# Mutating an antibody Fv against a Clostridium nucleotidyltransferase domain-containing protein

The target was a nucleotidyltransferase domain-containing protein from Clostridium, possibly a single domain of it.

Target sequence: MFESFENVYLFGSIINEKRTPNDIDLLLIYKDFSSRLLIDLDKISTIFDQLYGFSFDLTVLSEHEEEESSFIIRLNSNYLKLK

Starting Fv, numbered sequentially along each chain: VH: EVQLVESGGGLVKPGGSLRLSCAASGFTVGSKAMHWVRQAPGKGLEWVSSIVGPGSRTYYADSVKGRFTISRDNSGNSLFLQMNSLRVEDTAVYYCARGVIFSSVAGPLDYFKNWGQGTLVTVSS VL: QSVLTQTPSASGTPGQRVTISCSGSRSNIGSNNVYWFQQFPGAAPQLLIYRNSNRASGVPARFSGSKSDTSASLAISGLRSEDEAHYYCAAYDNSLSGYVFGGGTKVTVL

Backbone model:
């Protein structure tokens, strides 16, 4: 399911147990872009809709984009690493 | 909850300029794909522009390329559309919309989950 | 001249089933997911169906979407007066590198 991605993180309201989740946020980090990445993302979205019944928001960054934006640092450890 | 409020519409002559704003609440504009979609009076929907990913990559419909510029201000949590060289055919209600895929490469998987109320732009002599 | 072709109107009496078609090409519906939007008079569009067949939050089960090849369909079973609206299909188009919409279908409840 996550074969195209180097790292996968769950973050957002699902991590904050004080709030009812509105959306589930996934951060997916890839090394090299390929057309397979879009196929894998569509599969991930489909599987998660079926299993959880929540809408998922996907953040899909290359390693370079994550480093430049400091996205993981800005989460302030409010995440669960899945891969 | 997610809210999007457009402003800045009005009457403008052909060749003129106008700047639309979209104030967002309930989410951070800088972490979501954002879009402009328009609807001419009595007509259907037309995608105009998108801004995506942390590098703020932009995309435009052919009908507006070179005349319109999408941008965002993360500190003010706002989206903008600068419209230059306006034509009568640009007359429409302009909506801002929030996507669900924040990515410079995965735009084909995105869609317009939340919409504002729209702001009317009339281009007329 | 919308890129996706929709039936321009459809009607039914309360309780009937109404089906709206949306026809595209390999570069849009044939390669990418289909989305549907509902628009009441004087209001903004609202997401109705995403990824071909999933209902958005709060959308009744009587709305269903499907796609086959380069075409998509929205069905409303058990039609109600509150379903009177315009319905738009949409998809990403690979050749245009952007999103395309159908021209809309006005559903009238008789």
């Amino acid at each position: 399911m996550f074969e195209s991605f180097e790292n996968v993180y769950l973050f957002g309201s699902i991590i904050n147990e004080k709030r009812t989740p509105n959306d589930i946020d996934l951060l997916l980090i890839y090394k090299d872009f390929s057309s397979r990445l879009l196929i894998d993302l569509d599969k991930i979205s489909t599987i998660f809709d079926q299993l959880y019944g929540f809408s998922f928001d996907l953040t899909v960054l290359s390693e370079h984009e994550e480093e430049e934006s400091s996205f993981i640092i800005r989460l302030n450890s409010n995440y669960l690493k899945l891969k | 909850e997610v809210q999007l409020v457009e402003s800045g519409g009005g009457l403008v002559k052909p060749g003129g300029s106008l700047r639309l704003s979209c104030a967002a609440s309930g989410f951070t504009v800088g972490s979501k794909a954002m879009h402009w979609v328009r609807q001419a009076p009595g007509k259907g929907l037309e995608w105009v522009s998108s801004i995506v990913g942390p590098g703020s990559r932009t995309y435009y419909a052919d009908s507006v390329k070179g005349r319109f510029t999408i941008s965002r201000d993360n500190s003010g949590n706002s989206l903008f559309l600068q419209m230059n060289s306006l034509r009568v055919e640009d007359t429409a209600v302009y909506y801002c919309a929030r996507g669900v895929i924040f990515s410079s490469v995965a735009g084909p998987l995105d869609y317009f989950k939340n919409w504002g109320q729209g702001t009317l732009v009339t281009v007329s002599s | 001249q919308s890129v996706l072709t929709q039936t321009p109107s459809a009607s039914g009496t309360p309780g009937q089933r109404v089906t709206i078609s949306c026809s595209g090409s390999r570069s849009n519906i044939g390669s990418n997911n289909v989305y549907w939007f509902q628009q009441f008079p004087g209001a903004a569009p609202q997401l109705l169906i995403y990824r071909n067949s999933n209902r958005a939050s709060g959308v009744p089960a009587r709305f269903s979407g499907s796609k086959s090849d380069t075409s998509a369909s929205l069905a409303i079973s058990g039609l109600r007066s509150e379903d009177e609206a315009h319905y738009y299909c949409a998809a990403y188009d690979n050749s245009l590198s952007g999103y395309v919409f159908g021209g809309g279908t006005k559903v009238t409840v008789l």

All structures and binding effects here were computed, and none has been tested experimentally.

1. The first design combined VH S103A, S104R and A106Y. VH S103 had hydrogen-bonded to the target's V60 backbone and VH S104 to target E65, while VH A106 grazed target L38 and L41. The model suggested that these mutations left affinity far lower, so the starting Fv remained the parent sequence. The variant could not be placed reliably, which left lost hydrogen bonds and crowding by larger side chains as guesses only.

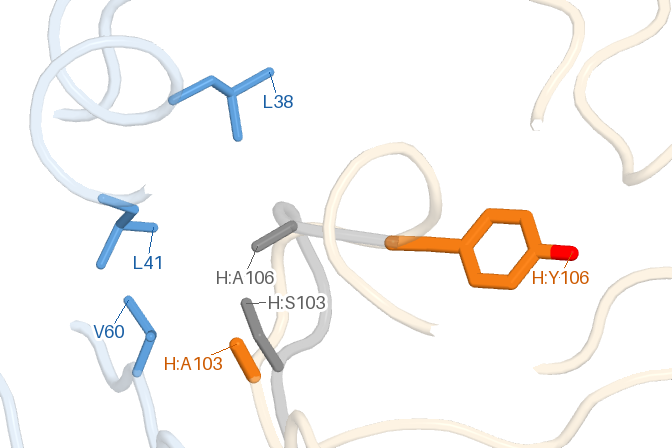
VH A106Y and S103A, overlaid on the parent's pose near target L38, L41 and V60, with old side chains gray, new ones orange and target residues blue. Only one of the repeated predictions is pictured each time, with dashes for its possible hydrogen bonds; some don't hold up in repeat predictions, and the text doesn't count them.

2. Next came VH V100N and V105F with VL Y50R. VH V100 had lain against target D57 and paired backbones with L58, VH V105 had touched target Y30 and F33, and VL Y50 had rested on target D49. The predicted effect on binding was positive, and this became the parent sequence. VH N100 kept the pairing and added hydrogen bonds to target D57 and the F56 backbone. VH F105 additionally reached the target's hydrophobic L37, L38, L41 and V60, and VL R50 formed a salt bridge with target D49. Any of these could have outweighed VH S103 losing its contact with target V60.

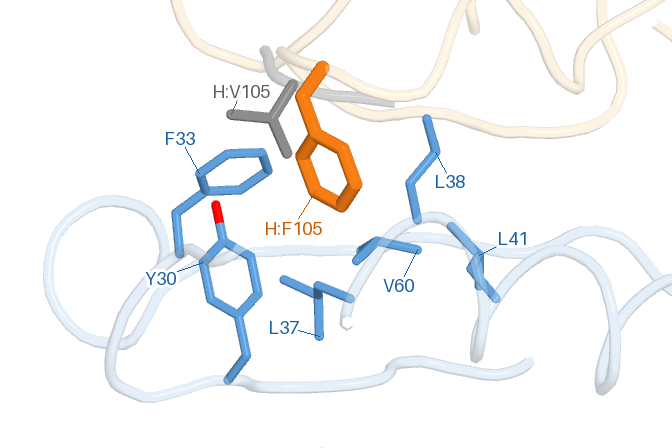
VH V105F among target Y30, F33, L37, L38, L41 and V60.

3. VH S31E and R98K replaced a serine that skimmed target T59 and F71 and an arginine that bridged target D23 and D57. The modelled verdict was an improved binder, and both mutations were carried forward. VH E31 lay against target F71 and formed a salt bridge with R74, while VH K98 kept only the bridge to target D57. The new charge pair was a plausible cause, though neither mutation was tested alone.

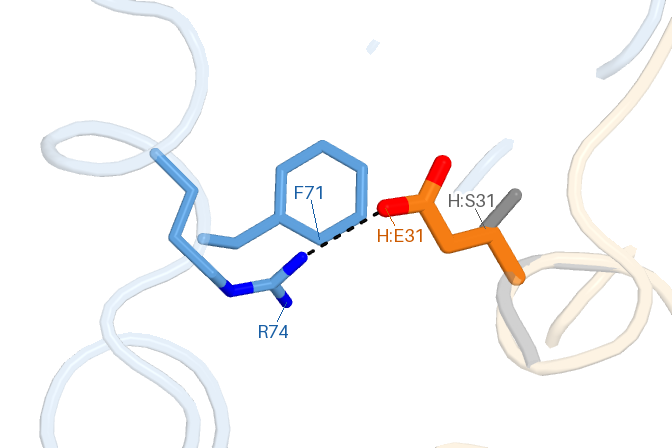
VH S31E beside target F71 and R74.

4. This design carried VH F105E with VL N33Y and R50Y. The old residues had respectively covered the target's hydrophobic patch, hydrogen-bonded to its D42 and bridged its D49. With these applied, binding was expected to weaken sharply, and the parent sequence stood. VH E105 touched only target F33, and VL Y50 hardly reached target D49, although VL Y33 kept the hydrogen bond. The lost salt bridge, reduced hydrophobic contact or both may have been responsible.

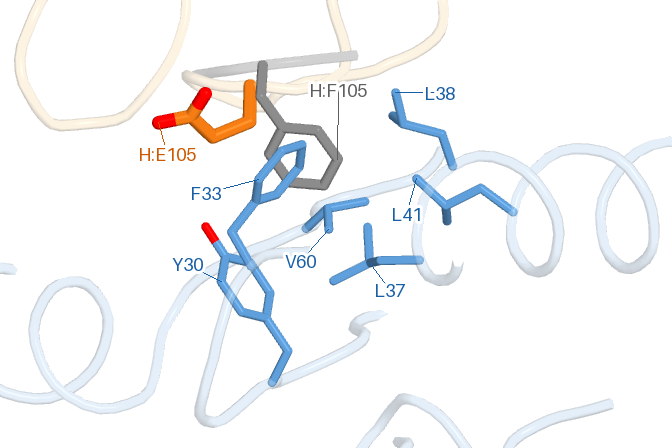
VH F105E with target Y30, F33, L37, L38, L41 and V60.

5. VH N100K and L109G changed an asparagine bonded to the target backbone at F56 and L58 and a leucine seated against target L38, L41 and D42. All told, the variant was predicted to bind much more weakly and was dropped. VH K100 gained a salt bridge to target D49 but lost the F56 hydrogen bond, and VH G109 made no lasting contact. The added charge apparently could not make up for those losses.

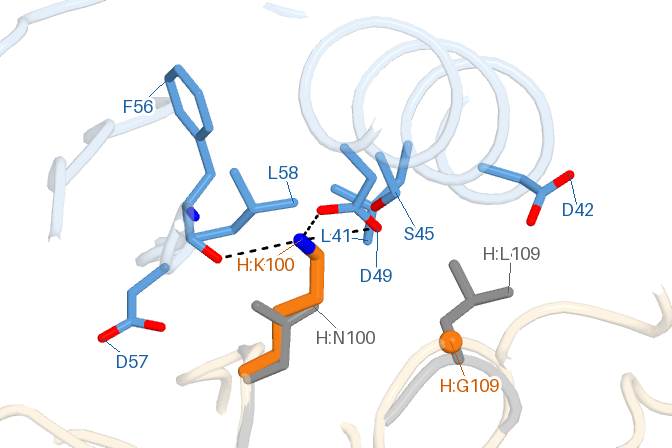
VH N100K and L109G near target L41, D42, D49, F56 and L58.

6. VH K98G and I101V came with VL R50P. VH K98 and VL R50 had bridged target D57 and D49 respectively, and VH I101 had touched target L58. Predicted affinity was badly compromised, and nothing was kept. VH V101 still reached target L58, but both salt bridges vanished, probably a heavy cost on so acidic a surface.

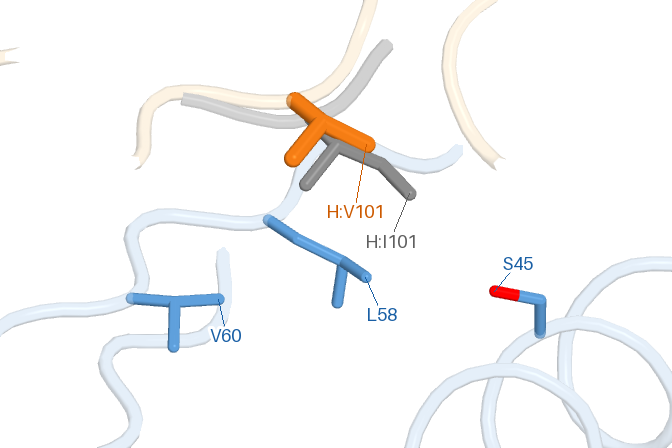
VH I101V beside target S45, L58 and V60.

7. VL N54G and R55H altered an asparagine that brushed target D49 and Q50 and an arginine with no persistent contact. The model suggested that affinity stayed about where it was, so the parent sequence was retained. Neither new residue engaged the target, consistent with little being lost or gained.

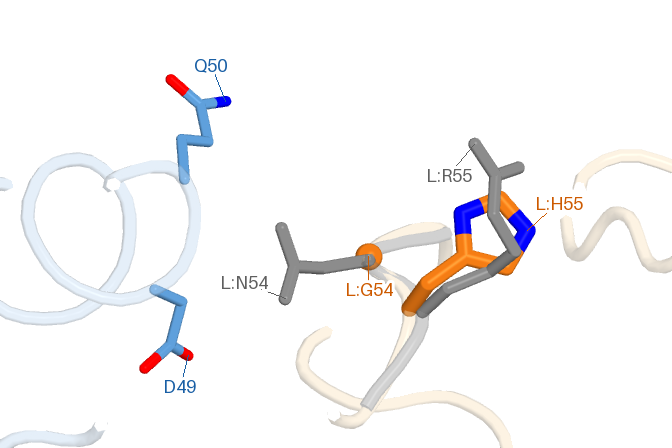
VL N54G and R55H near target D49 and Q50.

8. VH G26L, I101T and L109V followed. The glycine had no regular partner, the isoleucine had met target L58, and the leucine had met target L38, L41 and D42. The computed effect on binding was negative, and the design was set aside. VH L26 stayed unengaged and VH T101 kept its contact, but VH V109 only grazed target L38. Valine may have been too short to reach that helix properly.

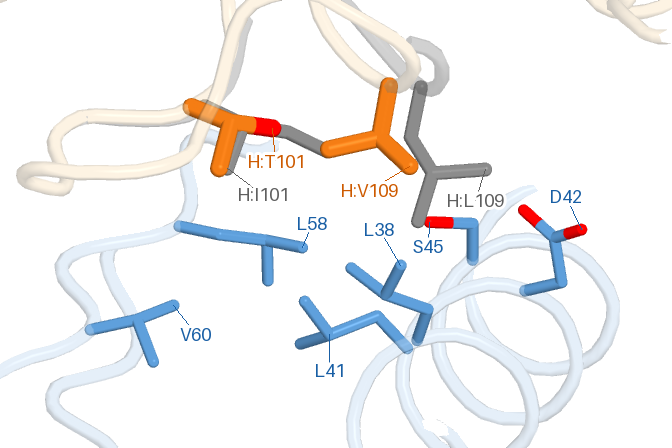
VH L109V and I101T near target L38, L41, D42 and L58.

9. VH E31Y, F105R and L109I changed the residues facing target F71 and R74, the hydrophobic patch, and the helix at L38, L41 and D42, respectively. The predicted verdict was a severely impaired binder, which was not kept. VH Y31 traded the salt bridge with target R74 for a hydrogen bond, VH R105 touched only target F33, and VH I109 retained leucine's partners. The lost charge pair and an arginine beside nonpolar residues were the likelier causes.

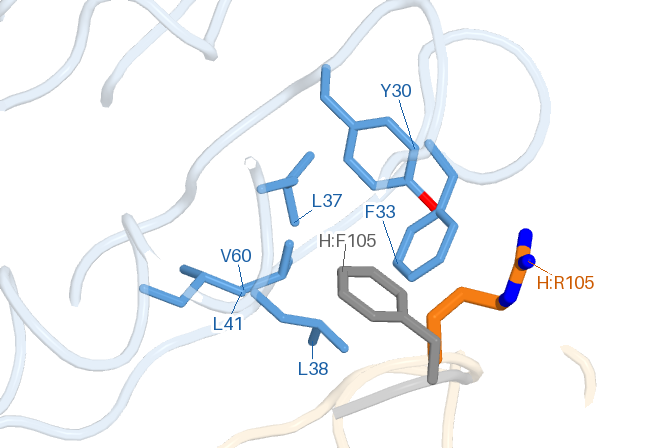
VH F105R with target Y30, F33, L37, L38, L41 and V60.

10. VH F102N and L109R were combined with VL R50Y. VH F102 had lain on target T59 and paired backbones with L58 and V60, VH L109 had leaned on the target helix, and VL R50 had bridged target D49. With these applied, binding was expected to weaken greatly, so the parent sequence stayed. Backbone pairing survived, but the T59 contact did not. VH R109 exchanged hydrophobic contact for a salt bridge to target D42, while VL Y50 and VH E31 lacked the parent's bridges. One new charge pair seemingly could not repay several losses.

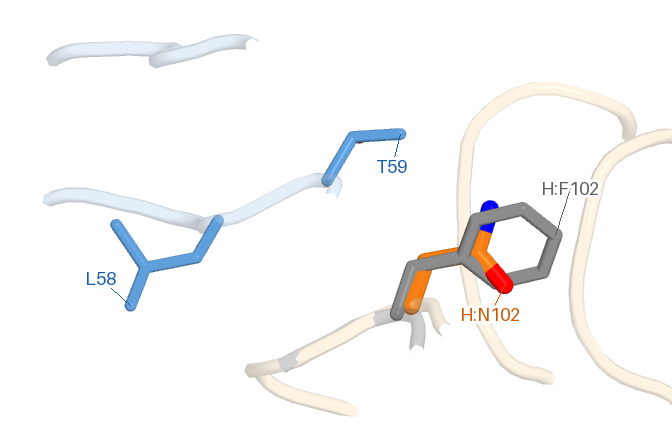
VH F102N beside target L58 and T59.

11. VH T28N and F105E replaced a threonine without a stable contact and the phenylalanine covering the target's hydrophobic patch. All told, the variant was predicted to bind about as well as the parent sequence and was not adopted. VH N28 stayed unengaged, VH E105 touched only target F33, and VH E31 lost its salt bridge. VH S103 regained its hold on target V60, which may have compensated, but the contacts did not fully explain the tolerance. The result cast doubt on blaming VH F105E alone for design 4.

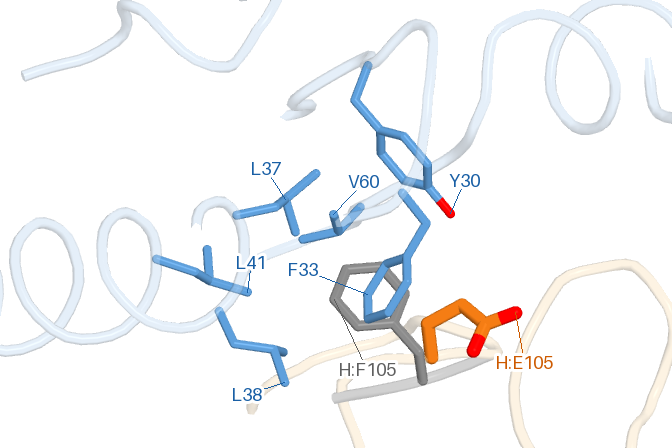
VH F105E among target Y30, F33, L37, L38, L41 and V60.

12. VH K98R and A106V came with VL R50Y. The old residues had respectively bridged target D57, skimmed target L38 and L41, and bridged target D49. Modelled affinity was heavily compromised, and the design was dropped. VH R98 bridged both target D23 and D57, VH V106 found no consistent partner, and VL Y50 hydrogen-bonded to target D49. Losing the charge at VL 50 was again a suspect, though not an isolated one.

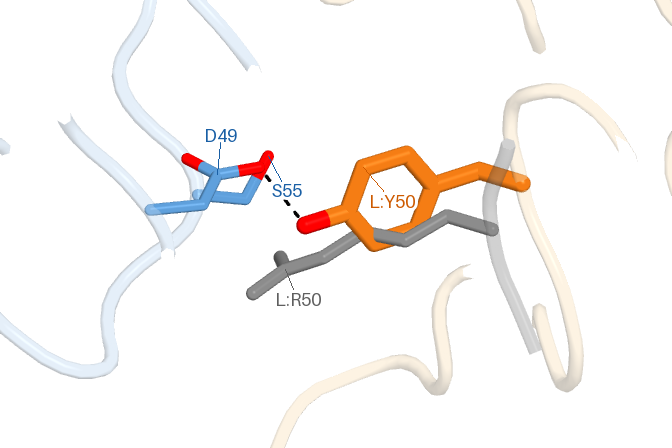
VL R50Y near target D49 and S55.

13. VL N54G and R55H returned, now with VL S57K. The asparagine had brushed target D49 and Q50, the arginine had been unengaged, and the serine had just reached target G53. The model suggested higher affinity, and this became the parent sequence. VL K57 hydrogen-bonded to the target backbone at P21 and N22 and lay along G53 and S55. VL H55 met target Y52, VH Y111 bonded to target D49, and VL R50 bonded to the target's L51 backbone. Comparison with design 7 pointed to VL S57K, at least alongside the other two mutations, probably because lysine could reach a loop that serine could not.

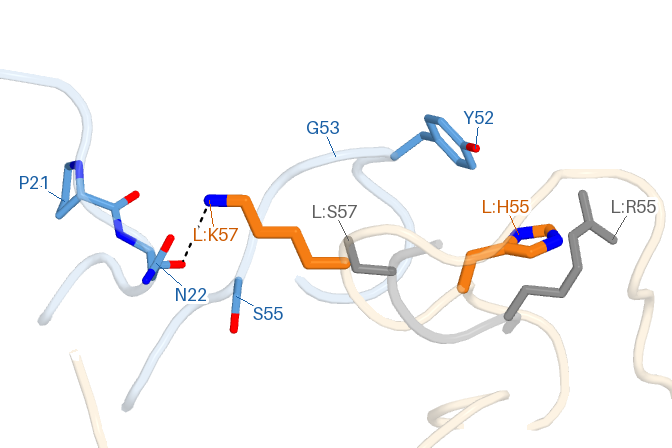
VL S57K and R55H with target P21, N22, Y52, G53 and S55.

14. VH N100G and Y111S were joined by VL R51L. VH N100 had bonded to the target's F56 and L58 backbone and VH Y111 to target D49, while VL R51 had engaged target S45 and T46 and bridged D49. The predicted effect on binding was strongly negative, and none was kept. VH G100 retained only backbone pairing, VH S111 lost contact, and VL L51 merely skimmed the helix. Stripping polar partners from around target D49 probably contributed.

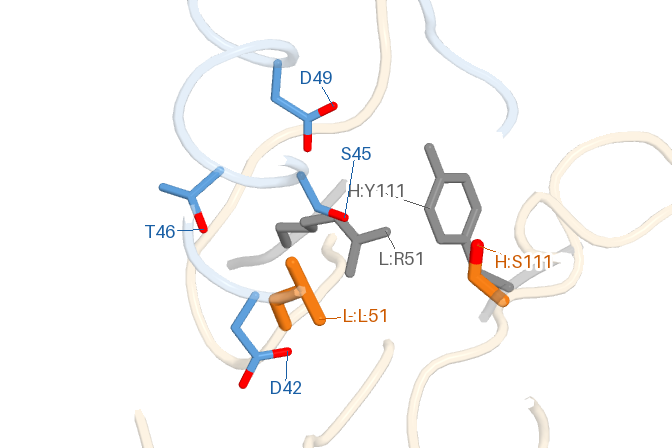
VL R51L and VH Y111S near target D42, S45, T46 and D49.

15. VH F105V and VL R50Y restored two starting residues. The phenylalanine had covered the hydrophobic patch, and the arginine had bridged target D49 and bonded to the target backbone at D49, L51 and F54. The computed verdict was an impaired binder, so the parent sequence stood. VH V105 reached only target Y30 and F33, and VL Y50 hydrogen-bonded to target D49 without a salt bridge. This suggested that at least one of the two reverted mutations had been useful.

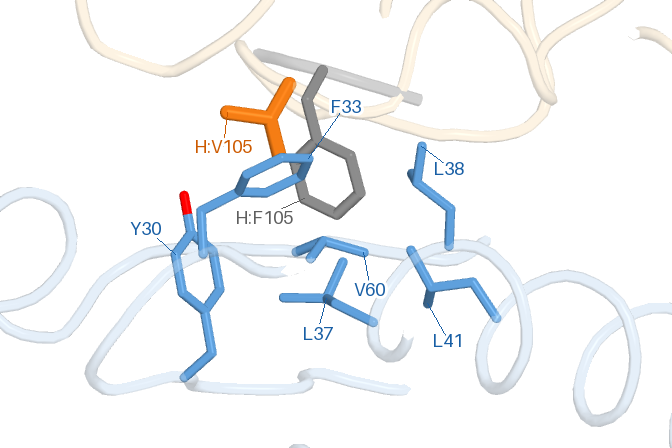
VH F105V with target Y30, F33, L37, L38, L41 and V60.

Design 13 was the best overall, with a confidently modelled interface and far better predicted binding than the start. It carried VH S31E, R98K, V100N and V105F, plus VL Y50R, N54G, R55H and S57K.

Final sequence: VH: EVQLVESGGGLVKPGGSLRLSCAASGFTVGEKAMHWVRQAPGKGLEWVSSIVGPGSRTYYADSVKGRFTISRDNSGNSLFLQMNSLRVEDTAVYYCAKGNIFSSFAGPLDYFKNWGQGTLVTVSS VL: QSVLTQTPSASGTPGQRVTISCSGSRSNIGSNNVYWFQQFPGAAPQLLIRRNSGHAKGVPARFSGSKSDTSASLAISGLRSEDEAHYYCAAYDNSLSGYVFGGGTKVTVL

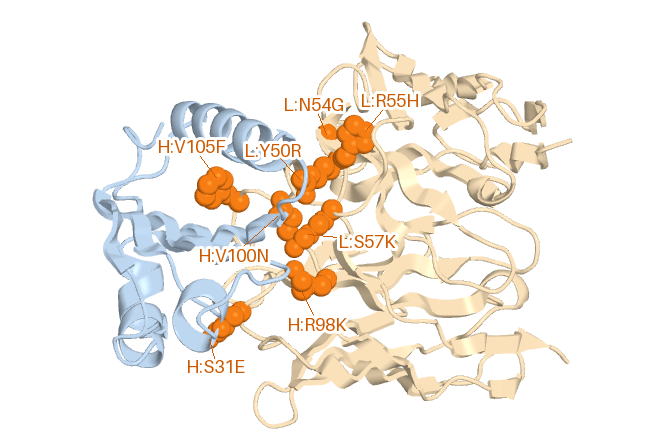
The final complex, with the target pale blue, the binder pale orange and side chains that differ from the start as orange spheres.

The predictions favored a binder that paired its backbone at VH 100 and 102 with the target strand at L58 and V60, and met the surrounding aspartates with positive charge. That meant lysines at VH 32, 98 and 113 around target D57, and arginines at VL 50 and 51 facing target D49, supported by VH Y111. They also favored lysine at VL 57 to reach the target's P21 and N22, glutamate at VH 31 opposite target R74, a hydrogen-bonding asparagine at VH 100, and leucine at VH 109 against the helix. Phenylalanine at VH 105 covered the hydrophobic patch most fully, although glutamate was tolerated once.

The changes to avoid were chiefly replacements of VL R50 or VH L109. Every design that made one was predicted to bind more weakly, though each carried other mutations too.